# Substitutions in a minibinder against 7,8-dihydroneopterin aldolase

Target, 7,8-dihydroneopterin aldolase from a seed plant: MADDKVDIIRPLVEASTNSFKIEKADRLILRGLKFHGYHGVHLQEKETGQTFLVDVDAWLDLRAAGKSDDLSDTVSYTAIYRIAKEVMTGPSHDLLESTAEEISSKIMIHYDRVTAVRVKVAKPDVVVGGPIDYLGVEIFRSRDRDMSI

Starting design, a minibinder of 74 residues: MPRVVFLFKIPLSDGRVFEFYFNEDRMVLIIVRIDYDLRNPKRYTVRYYQFKVKDLRELGEVIERFVRRILASQ

Predicted complex (target, then binder):
Amino acid sequence: MADDKVDIIRPLVEASTNSFKIEKADRLILRGLKFHGYHGVHLQEKETGQTFLVDVDAWLDLRAAGKSDDLSDTVSYTAIYRIAKEVMTGPSHDLLESTAEEISSKIMIHYDRVTAVRVKVAKPDVVVGGPIDYLGVEIFRSRDRDMSI
Amino acid sequence: MPRVVFLFKIPLSDGRVFEFYFNEDRMVLIIVRIDYDLRNPKRYTVRYYQFKVKDLRELGEVIERFVRRILASQ
């Protein structure tokens, strides 16, 4: 993740100094969103489909909505759910990375109040030689300040 | 979903792509920068910038300023 030169990956121990203000910031939490989809590189995946699980964290300041009790002061869970559903039940992607990227980009493009998003996309029904809960990808995207290009 | 329109994109020969979107409801310009690694185009990074503007004149000014910076960075 993270900061740049880097907003990225670091020497192992050193990376902990980037202590995520994101971890302590307000966020919307969606866990275990379940969809039947047709993503994958193999023909059976594209024809038969399988279950996909999606988790989303969307960071935004929730103080205004917390005080006003007004939905217009936040981003609704339903809006984020619909984006995930649209991507996961829509046209086939070969890679989970591509689905996660599309979900995150739609959130970041359409909901400017969201300052960062984490998206996890998983295949819970994959058989890999032993019992597992899932295989998947997880990405994090945030906004950059207006800096030199 | 909010009314967000795609304006245009600027692909550069060094592997950078800038996409410009405008949220008409909130008057926010969103710029998506994608840096592709030319030697391995499956590798990329994505950055998001946004600018709140008060009217279409300011939108044009911000776009022009950003595009000038992009072109100057080549």
């Amino acid at each position: 993740m993270a900061d740049d030169k880097v907003d990225i990956i670091r020497p192992l121990v050193e990376a902990s100094t980037n202590s995520f203000k994101i971890e302590k910031a307000d966020r919307l939490i969606l866990r275990g969103l379940k969809f039947h989809g047709y993503h994958g590189v193999h023909l059976q995946e594209k024809e038969t489909g399988q279950t996909f699980l999606v988790d989303v964290d969307a960071w935004l300041d929730l103080r205004a909505a917390g005080k006003s009790d007004d939905l217009s002061d936040t981003v609704s869970y339903t809006a984020i759910y619909r984006i995930a559903k649209e991507v996961m039940t829509g046209p086939s992607h070969d890679l989970l990375e591509s689905t996660a990227e599309e979900i995150s980009s739609k959130i970041m493009i359409h909901y400017d109040r969201v300052t960062a998003v984490r998206v996890k996309v998983a295949k819970p029904d994959v058989v890999v030689g032993g019992p597992i809960d899932y295989l998947g990808v997880e990405i994090f995207r945030s906004r950059d300040r207006d800096m030199s290009i | 979903m909010p009314r967000v329109v795609f304006l245009f994109k600027i692909p550069l020969s060094d592997g950078r792509v800038f996409e410009f979107y405008f949220n008409e409801d909130r008057m926010v310009l969103i710029i998506v920068r994608i840096d592709y690694d030319l030697r391995n185009p499956k590798r990329y990074t994505v950055r998001y910038y946004q600018f709140k503007v008060k009217d279409l004149r300011e939108l044009g000014e911000v776009i022009e300023r950003f595009v000038r910076r992009i072109l100057a960075s080549q």

All structures and binding effects described here were computed, and however reasonable they seem, none was measured.

Round 1. Histidine in place of the binder's Met1, leucine in place of Asn23 and phenylalanine in place of Gln50 were strongly disfavored by the calculation. The variant had no reliable pose, and the starting design remained the reference. There, Met1 lay against the target's Ile83 and His110, and Asn23 grazed His110 and Asp112. Gln50, on the fourth strand, hydrogen-bonded to Arg143 and the backbone of Asp112. A phenyl ring cannot make such bonds, a plausible cause of the loss, although the three substitutions were not separated.

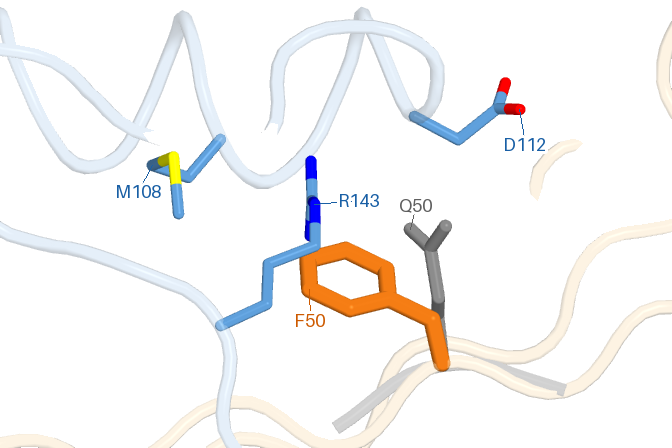
Phenylalanine in place of Gln50, overlaid on the earlier pose near Met108, Asp112 and Arg143, with the old side chain gray, the new one orange and target residues blue. The close-ups each come from a single predicted structure, whose polar contacts are dashed; the description keeps to bonds found in a majority of the models.

Round 2. With valine in place of Ile30, predicted affinity was higher. On the binder's third strand, isoleucine had only brushed the target's Met108, Ile109 and Arg143, whereas valine packed against Ile109. Binder Asn23 also gained a hydrogen bond to the backbone of His110, and Arg47 a salt bridge with Asp144. Removing one methyl group probably let the sheet settle closer while keeping a branched, nonpolar side chain there. This variant became the reference.

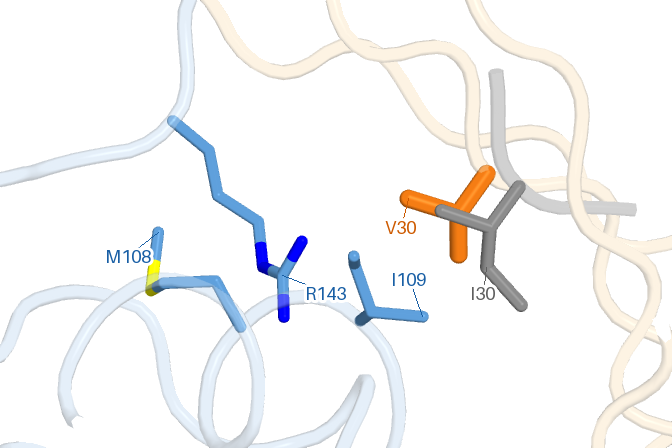
Valine in place of Ile30, with target Met108, Ile109 and Arg143.

Round 3. Serine in place of Arg16 and isoleucine in place of Arg26 gave much lower predicted affinity. No dependable pose emerged, and both were dropped. Arg16 had made no steady contact, but Arg26, in a binder loop, had formed a salt bridge with the target's Asp112 while lying near the like-charged Arg113. Isoleucine offers a carboxylate no polar partner, which may have been the larger problem.

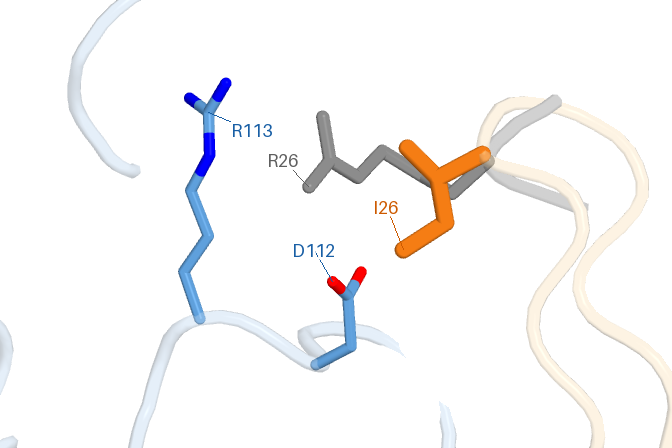
Isoleucine in place of Arg26, overlaid on the earlier pose beside target Asp112 and Arg113.

Round 4. Alanine in place of Val28, threonine in place of Val46 and arginine in place of Phe51 were together disfavored by the calculation. Ala28 still touched the target's Asp112, and Thr46 turned a faint contact with Glu101 into a hydrogen bond. Arg51 lost the light touch of phenylalanine on Met147. The binder's third strand gained contacts with Met147 and Ser148, but Gln50 lost its bond to Arg143, Tyr49 left Asp144 and Phe66 left Ile149. The gains apparently did not repay these losses, and the reference stood.

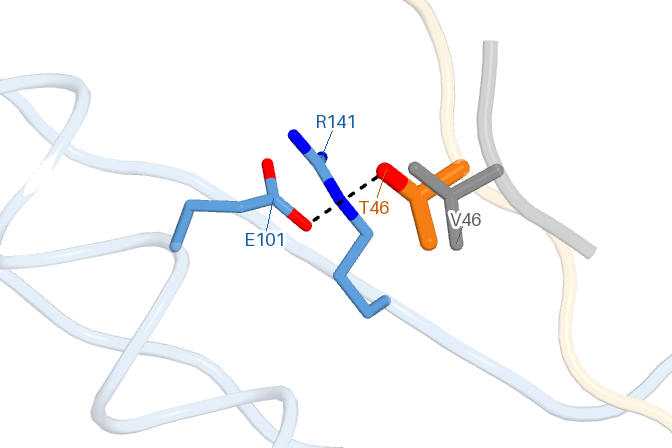
Threonine in place of Val46, with target Glu101 and Arg141.

Round 5. Predicted affinity was about the same with glutamine in place of Met1, serine in place of Arg26 and leucine in place of Val62. Gln1 only grazed the target's Arg82 and Tyr111, and Leu62, in the helix, made no steady contact. Ser26 replaced the salt bridge to Asp112 with a hydrogen bond. The pose shifted, with binder Asn23 also bonding to Asp112 and Val30 leaving Ile109. Read beside round 3, this suggested that position 26 needed a polar group more than a charge. The set was not kept.

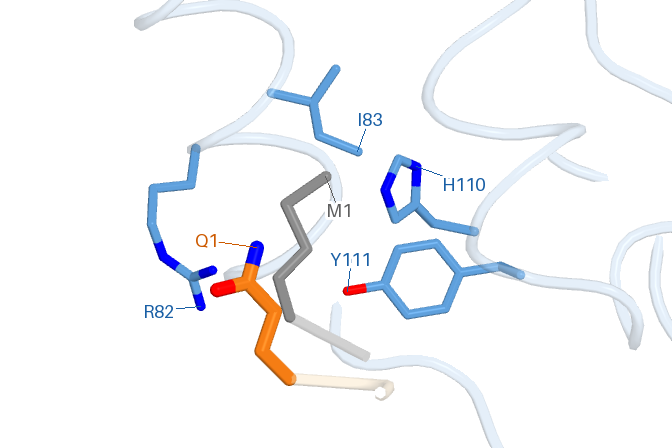
Glutamine in place of Met1, with target Arg82, Ile83, His110 and Tyr111.

Round 6. Valine in place of Arg33, glutamate in place of Arg43 and methionine in place of Arg47 lowered predicted affinity. Positions 33 and 43 had no steady target contact before or after. Met47 still lay against the target's Asp144 but could not form the salt bridge, while binder Tyr49 gained contact with Met147. Removing three arginines and adding an acid may have suited this partly acidic surface poorly, but no single substitution could be blamed. None was retained.

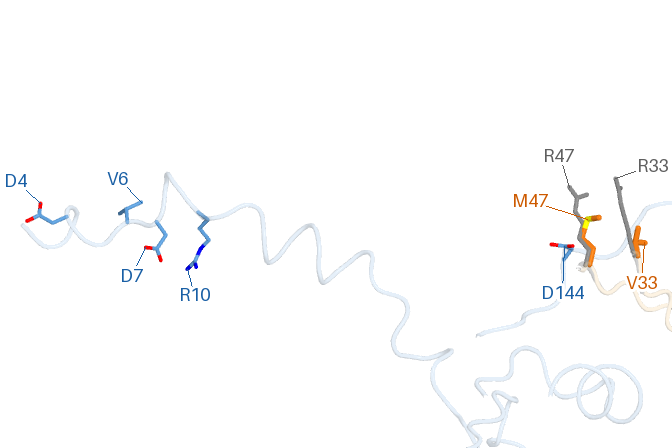
Methionine in place of Arg47 and valine in place of Arg33, with target Asp4, Val6, Asp7, Arg10 and Asp144.

Round 7. The calculation heavily disfavored alanine in place of Val30 combined with glutamine in place of Arg47. It could not place this variant with confidence, so the reference was unchanged. Alanine may have been too short to reach the target's Ile109 as valine did, and glutamine lacked the charge that had paired with Asp144. This round alone could not distinguish the two explanations.

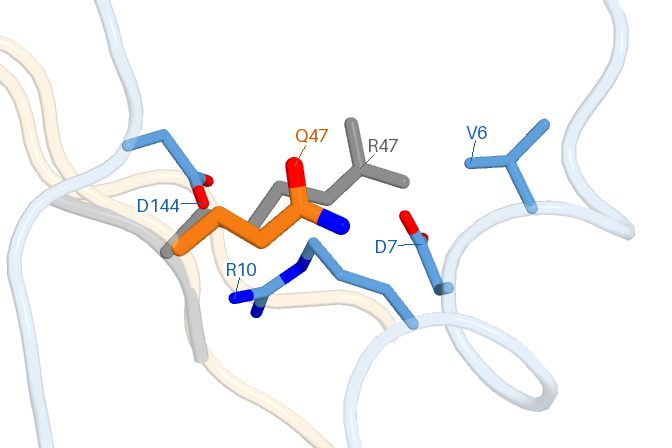
Glutamine in place of Arg47, overlaid on the earlier pose near target Val6, Asp7, Arg10 and Asp144.

Round 8. Isoleucine in place of Arg65 left predicted affinity essentially unchanged. Neither side chain at this helix position made steady contact with the target. The neighboring Phe66 lost its packing against the target's Ile149 at no evident cost, so that contact seemed to matter little. The reference kept its arginine.

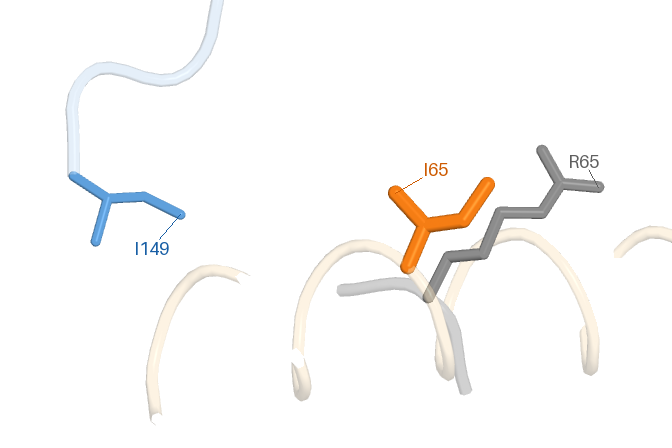
Isoleucine in place of Arg65, with target Ile149.

Round 9. Glutamine in place of Arg47, now with isoleucine in place of Val62, was neither favored nor disfavored. Gln47 stayed against the target's Asp144 without a salt bridge, Ile62 made no steady contact, and binder Arg69 packed on Ile149. The salt bridge thus appeared dispensable, which pointed to Ala30 as the likelier culprit in round 7 and cautioned against blaming round 6 on that bridge alone. The pair was not adopted.

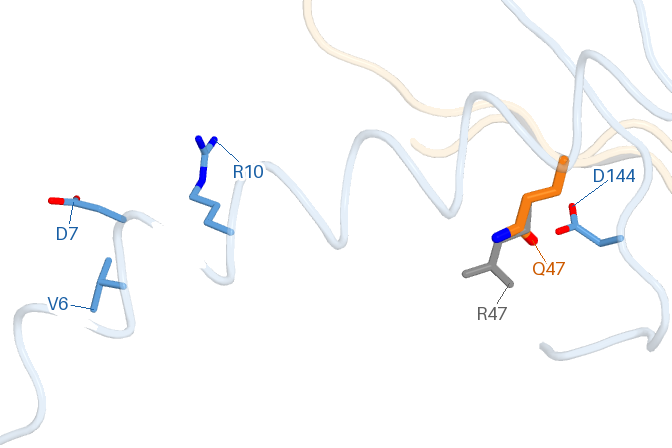
Glutamine in place of Arg47, with target Val6, Asp7, Arg10 and Asp144.

Round 10. Leucine in place of Glu24 and leucine in place of Val62 were favored by the calculation. Neither the loop position nor the helix position touched the target steadily, before or after. Elsewhere, binder Ile31 and Tyr49 gained packing on the target's Met147, and Arg33 bonded to the backbone of Ser148, while Phe66 left Ile149. The effect seemed indirect, perhaps a better seating of the target's C-terminal tail. Leu62 had also been in the neutral set of round 5, but neither leucine was tested alone. Both entered the new reference.

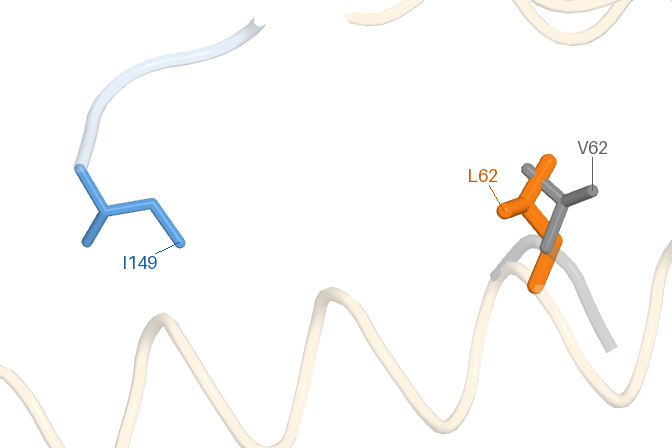
Leucine in place of Val62, with target Ile149.

Round 11. Predicted affinity rose with lysine in place of Ile34, leucine in place of Phe66 and threonine in place of Val67. Positions 34 and 67 made no steady target contact in either form. In the helix, Phe66 had packed on the target's Met147, which the smaller leucine scarcely reached, and binder Tyr44 lost its hydrogen bond to Glu101. These contacts did not explain the gain. All three substitutions were carried forward into the reference.

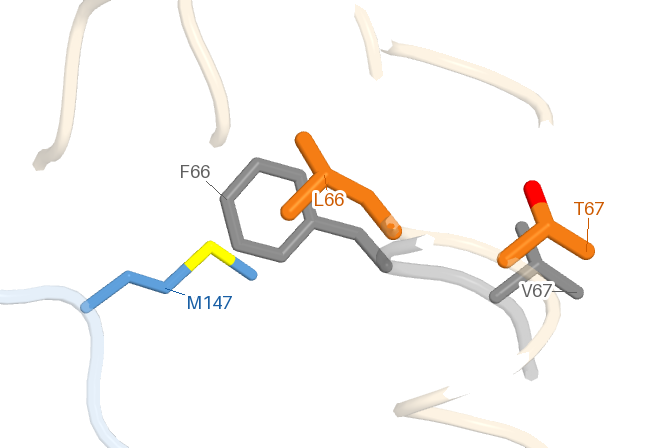
Leucine in place of Phe66 and threonine in place of Val67, with target Met147.

Round 12. Glycine in place of Val4 and proline in place of Asn23 brought a large fall in predicted affinity. Valine's packing on the target's His110 gave way to a hydrogen bond from the glycine backbone. Pro23 lost the bond to the His110 backbone and only brushed Ile109. Binder Met1 and Pro2 also came away from His110 and Tyr111, respectively. Glycine loosens a strand and proline interrupts its hydrogen bonding, so either could have distorted this edge of the sheet. Both were discarded.

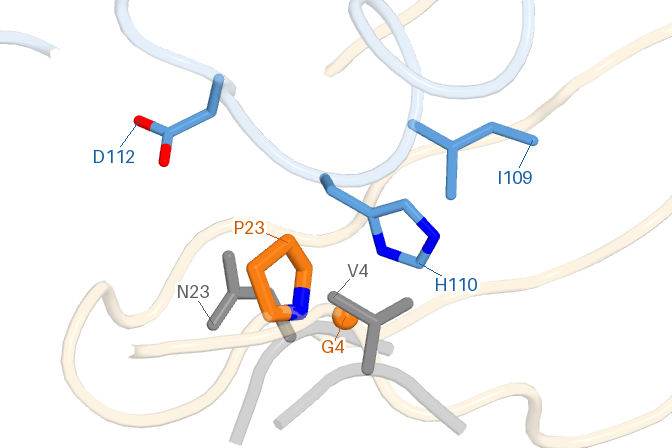
Glycine in place of Val4 and proline in place of Asn23, with target Ile109, His110 and Asp112.

Round 13. Alanine in place of Val28, asparagine in place of Val30 and histidine in place of Ile31 were sharply disfavored. Ala28 hardly reached the target's Asp112, while His31 kept the contact with Met147. Asn30 traded packing on Ile109 for hydrogen bonds to its backbone and to Asp112. Binder Asn23 switched from His110 to Asp112, Tyr49 left Asp146, and Gln50 lost its bond to Arg143. Polar groups must shed water to enter an interface, and the new bonds probably did not offset that cost and the lost packing. The reference stayed.

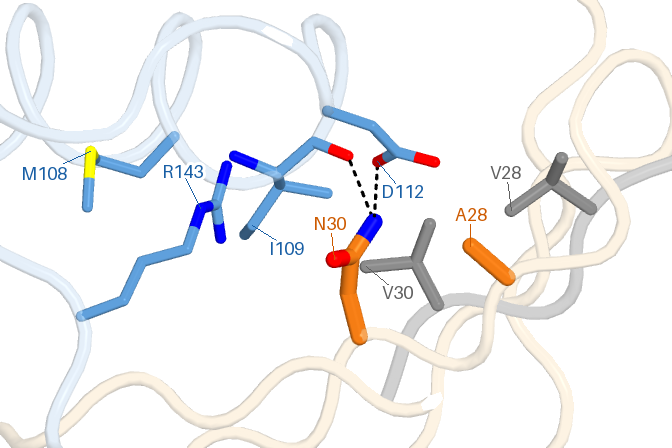
Asparagine in place of Val30 and alanine in place of Val28, with target Met108, Ile109, Asp112 and Arg143.

Round 14. Predicted affinity was lower with tryptophan in place of Arg33, tyrosine in place of Arg43 and alanine in place of Ser73. Arg33 had hydrogen-bonded to the target's Ser148, including its backbone, whereas tryptophan lay across Met147, Ser148 and Ile149 without those bonds. Position 43 still made no steady contact, and position 73 still just grazed Ile149. Broader packing on the tail may have been a poor exchange for polar bonds, though the other substitutions could have contributed. The set was dropped.

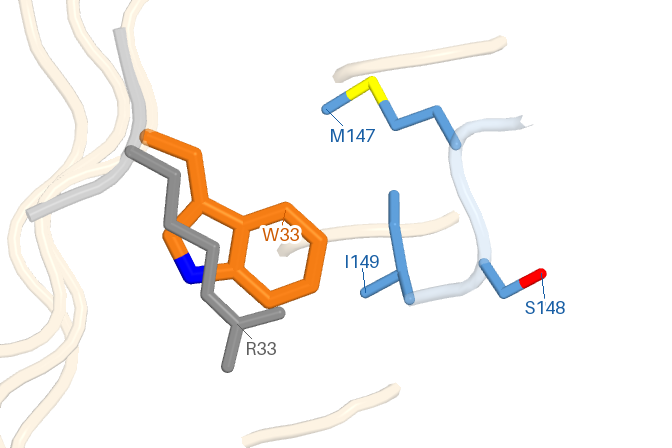
Tryptophan in place of Arg33, with target Met147, Ser148 and Ile149.

Round 15. Serine in place of Met1 made no appreciable difference to predicted affinity. Methionine's packing on the target's Ile83 and His110 was replaced by glancing contact with Arg82 and Tyr111. Binder Asn23 lost its bond to His110, and Arg47 its packing on Asp144. As in round 5, the N-terminal side chain seemed to contribute little. Met1 was retained.

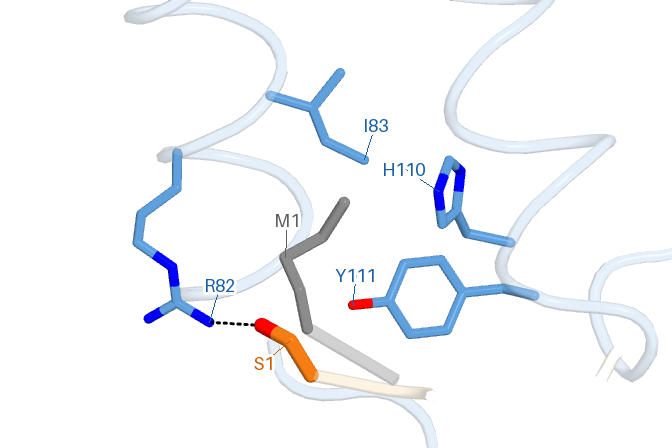
Serine in place of Met1, with target Arg82, Ile83, His110 and Tyr111.

Round 16. Glutamate in place of Arg33 and lysine in place of Gln50 made predicted affinity far lower. No trustworthy pose was found, and neither was kept. Glutamate would bring a negative charge toward the target's tail, where Arg33 had donated hydrogen bonds to Ser148. Lysine would put a positive charge beside Arg143 and, unlike glutamine, could not accept a hydrogen bond from it. Either mismatch could account for the result.

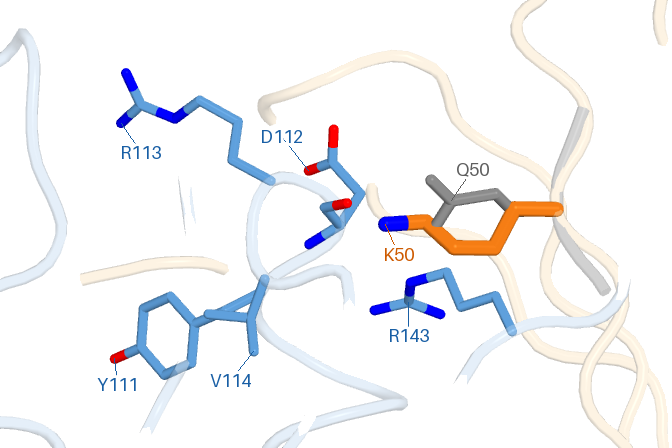
Lysine in place of Gln50, overlaid on the earlier pose among target Tyr111, Asp112, Arg113, Val114 and Arg143.

Round 17. The calculation was indifferent to methionine in place of Arg69. Both side chains packed from the binder's helix onto the target's Ile149, suggesting that arginine served here through its hydrocarbon stem. The bond from binder Asn23 to the His110 backbone again disappeared without evident penalty. The reference was unchanged.

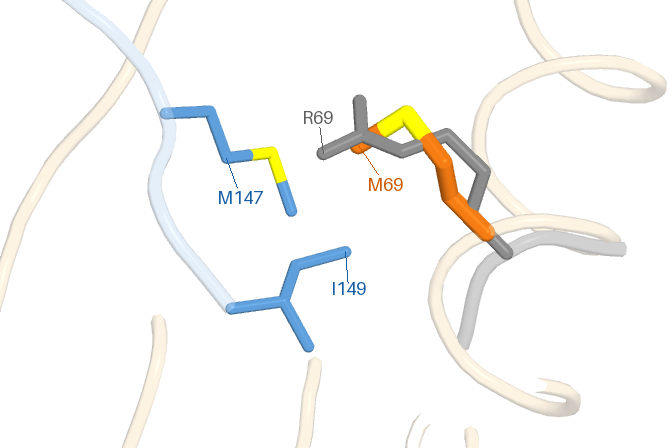
Methionine in place of Arg69, with target Met147 and Ile149.

Round 18. With phenylalanine in place of Tyr44, predicted affinity held level. Tyrosine, on the fourth strand, had by now only faint contact with the target's Glu101, so its hydroxyl apparently had little to contribute. Phenylalanine packed against Glu101, while binder Arg47 lost its packing on Asp144. The substitution was not adopted.

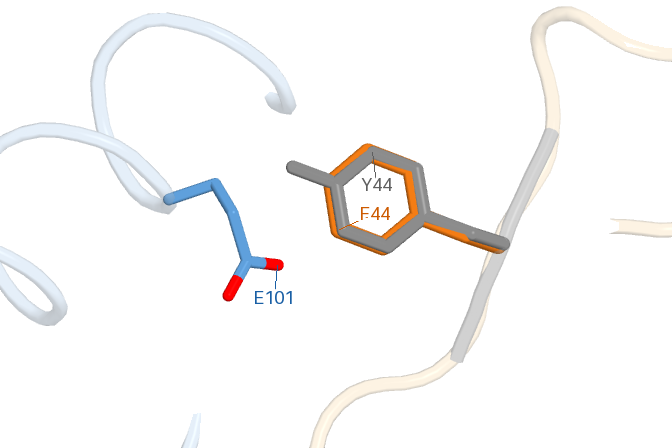
Phenylalanine in place of Tyr44, with target Glu101.

The best design overall was the reference from round 11, carrying Leu24, Val30, Lys34, Leu62, Leu66 and Thr67. Its interface was modelled with confidence, and its predicted affinity was much higher than that of the starting design.

Final design: MPRVVFLFKIPLSDGRVFEFYFNLDRMVLVIVRKDYDLRNPKRYTVRYYQFKVKDLRELGELIERLTRRILASQ

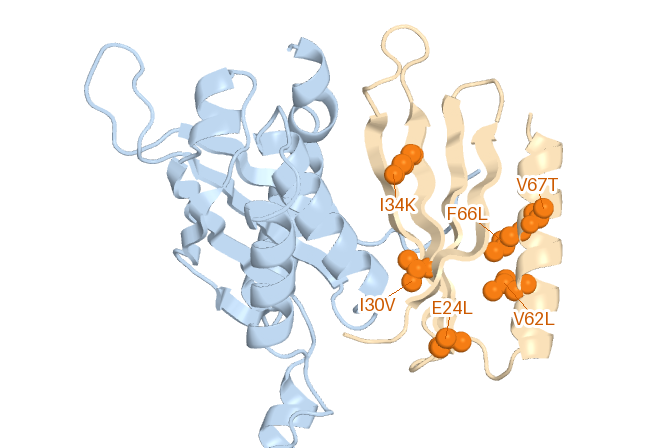
The final complex, with the target pale blue, the binder pale orange and side chains that differ from the start as orange spheres.

The predictions favored a binder whose sheet covered the target from Met108 to Arg113 and ran alongside its C-terminal tail. Compact nonpolar side chains suited Ile109. Valine at binder position 30, the only improvement isolated by a single substitution, did better than isoleucine, and sets containing alanine or asparagine there fared badly. Tyr21 and Val32 shared that patch, and Tyr48 packed among Ser105, Met108, Arg141 and Arg143 while pairing backbones with Asp144, though these three were never varied.

Around the target's Asp112 and Arg143, the predictions favored glutamine at binder position 50 and a hydrogen-bond donor at 26. Along the tail, they favored nonpolar cover of Met147 and Ile149, supplied by residues including Ile31, Tyr49, Phe51 and Ile70, with Arg33 bonding to Ser148. Positions 1, 44, 47, 65 and 69 tolerated change, and some gains came from substitutions with little or no direct contact. On the evidence of combined substitutions, the predictions argued against glycine or proline in the strands near His110, polar residues in place of the packing side chains on the third strand, isoleucine at 26, phenylalanine or lysine at 50, and giving up Arg33.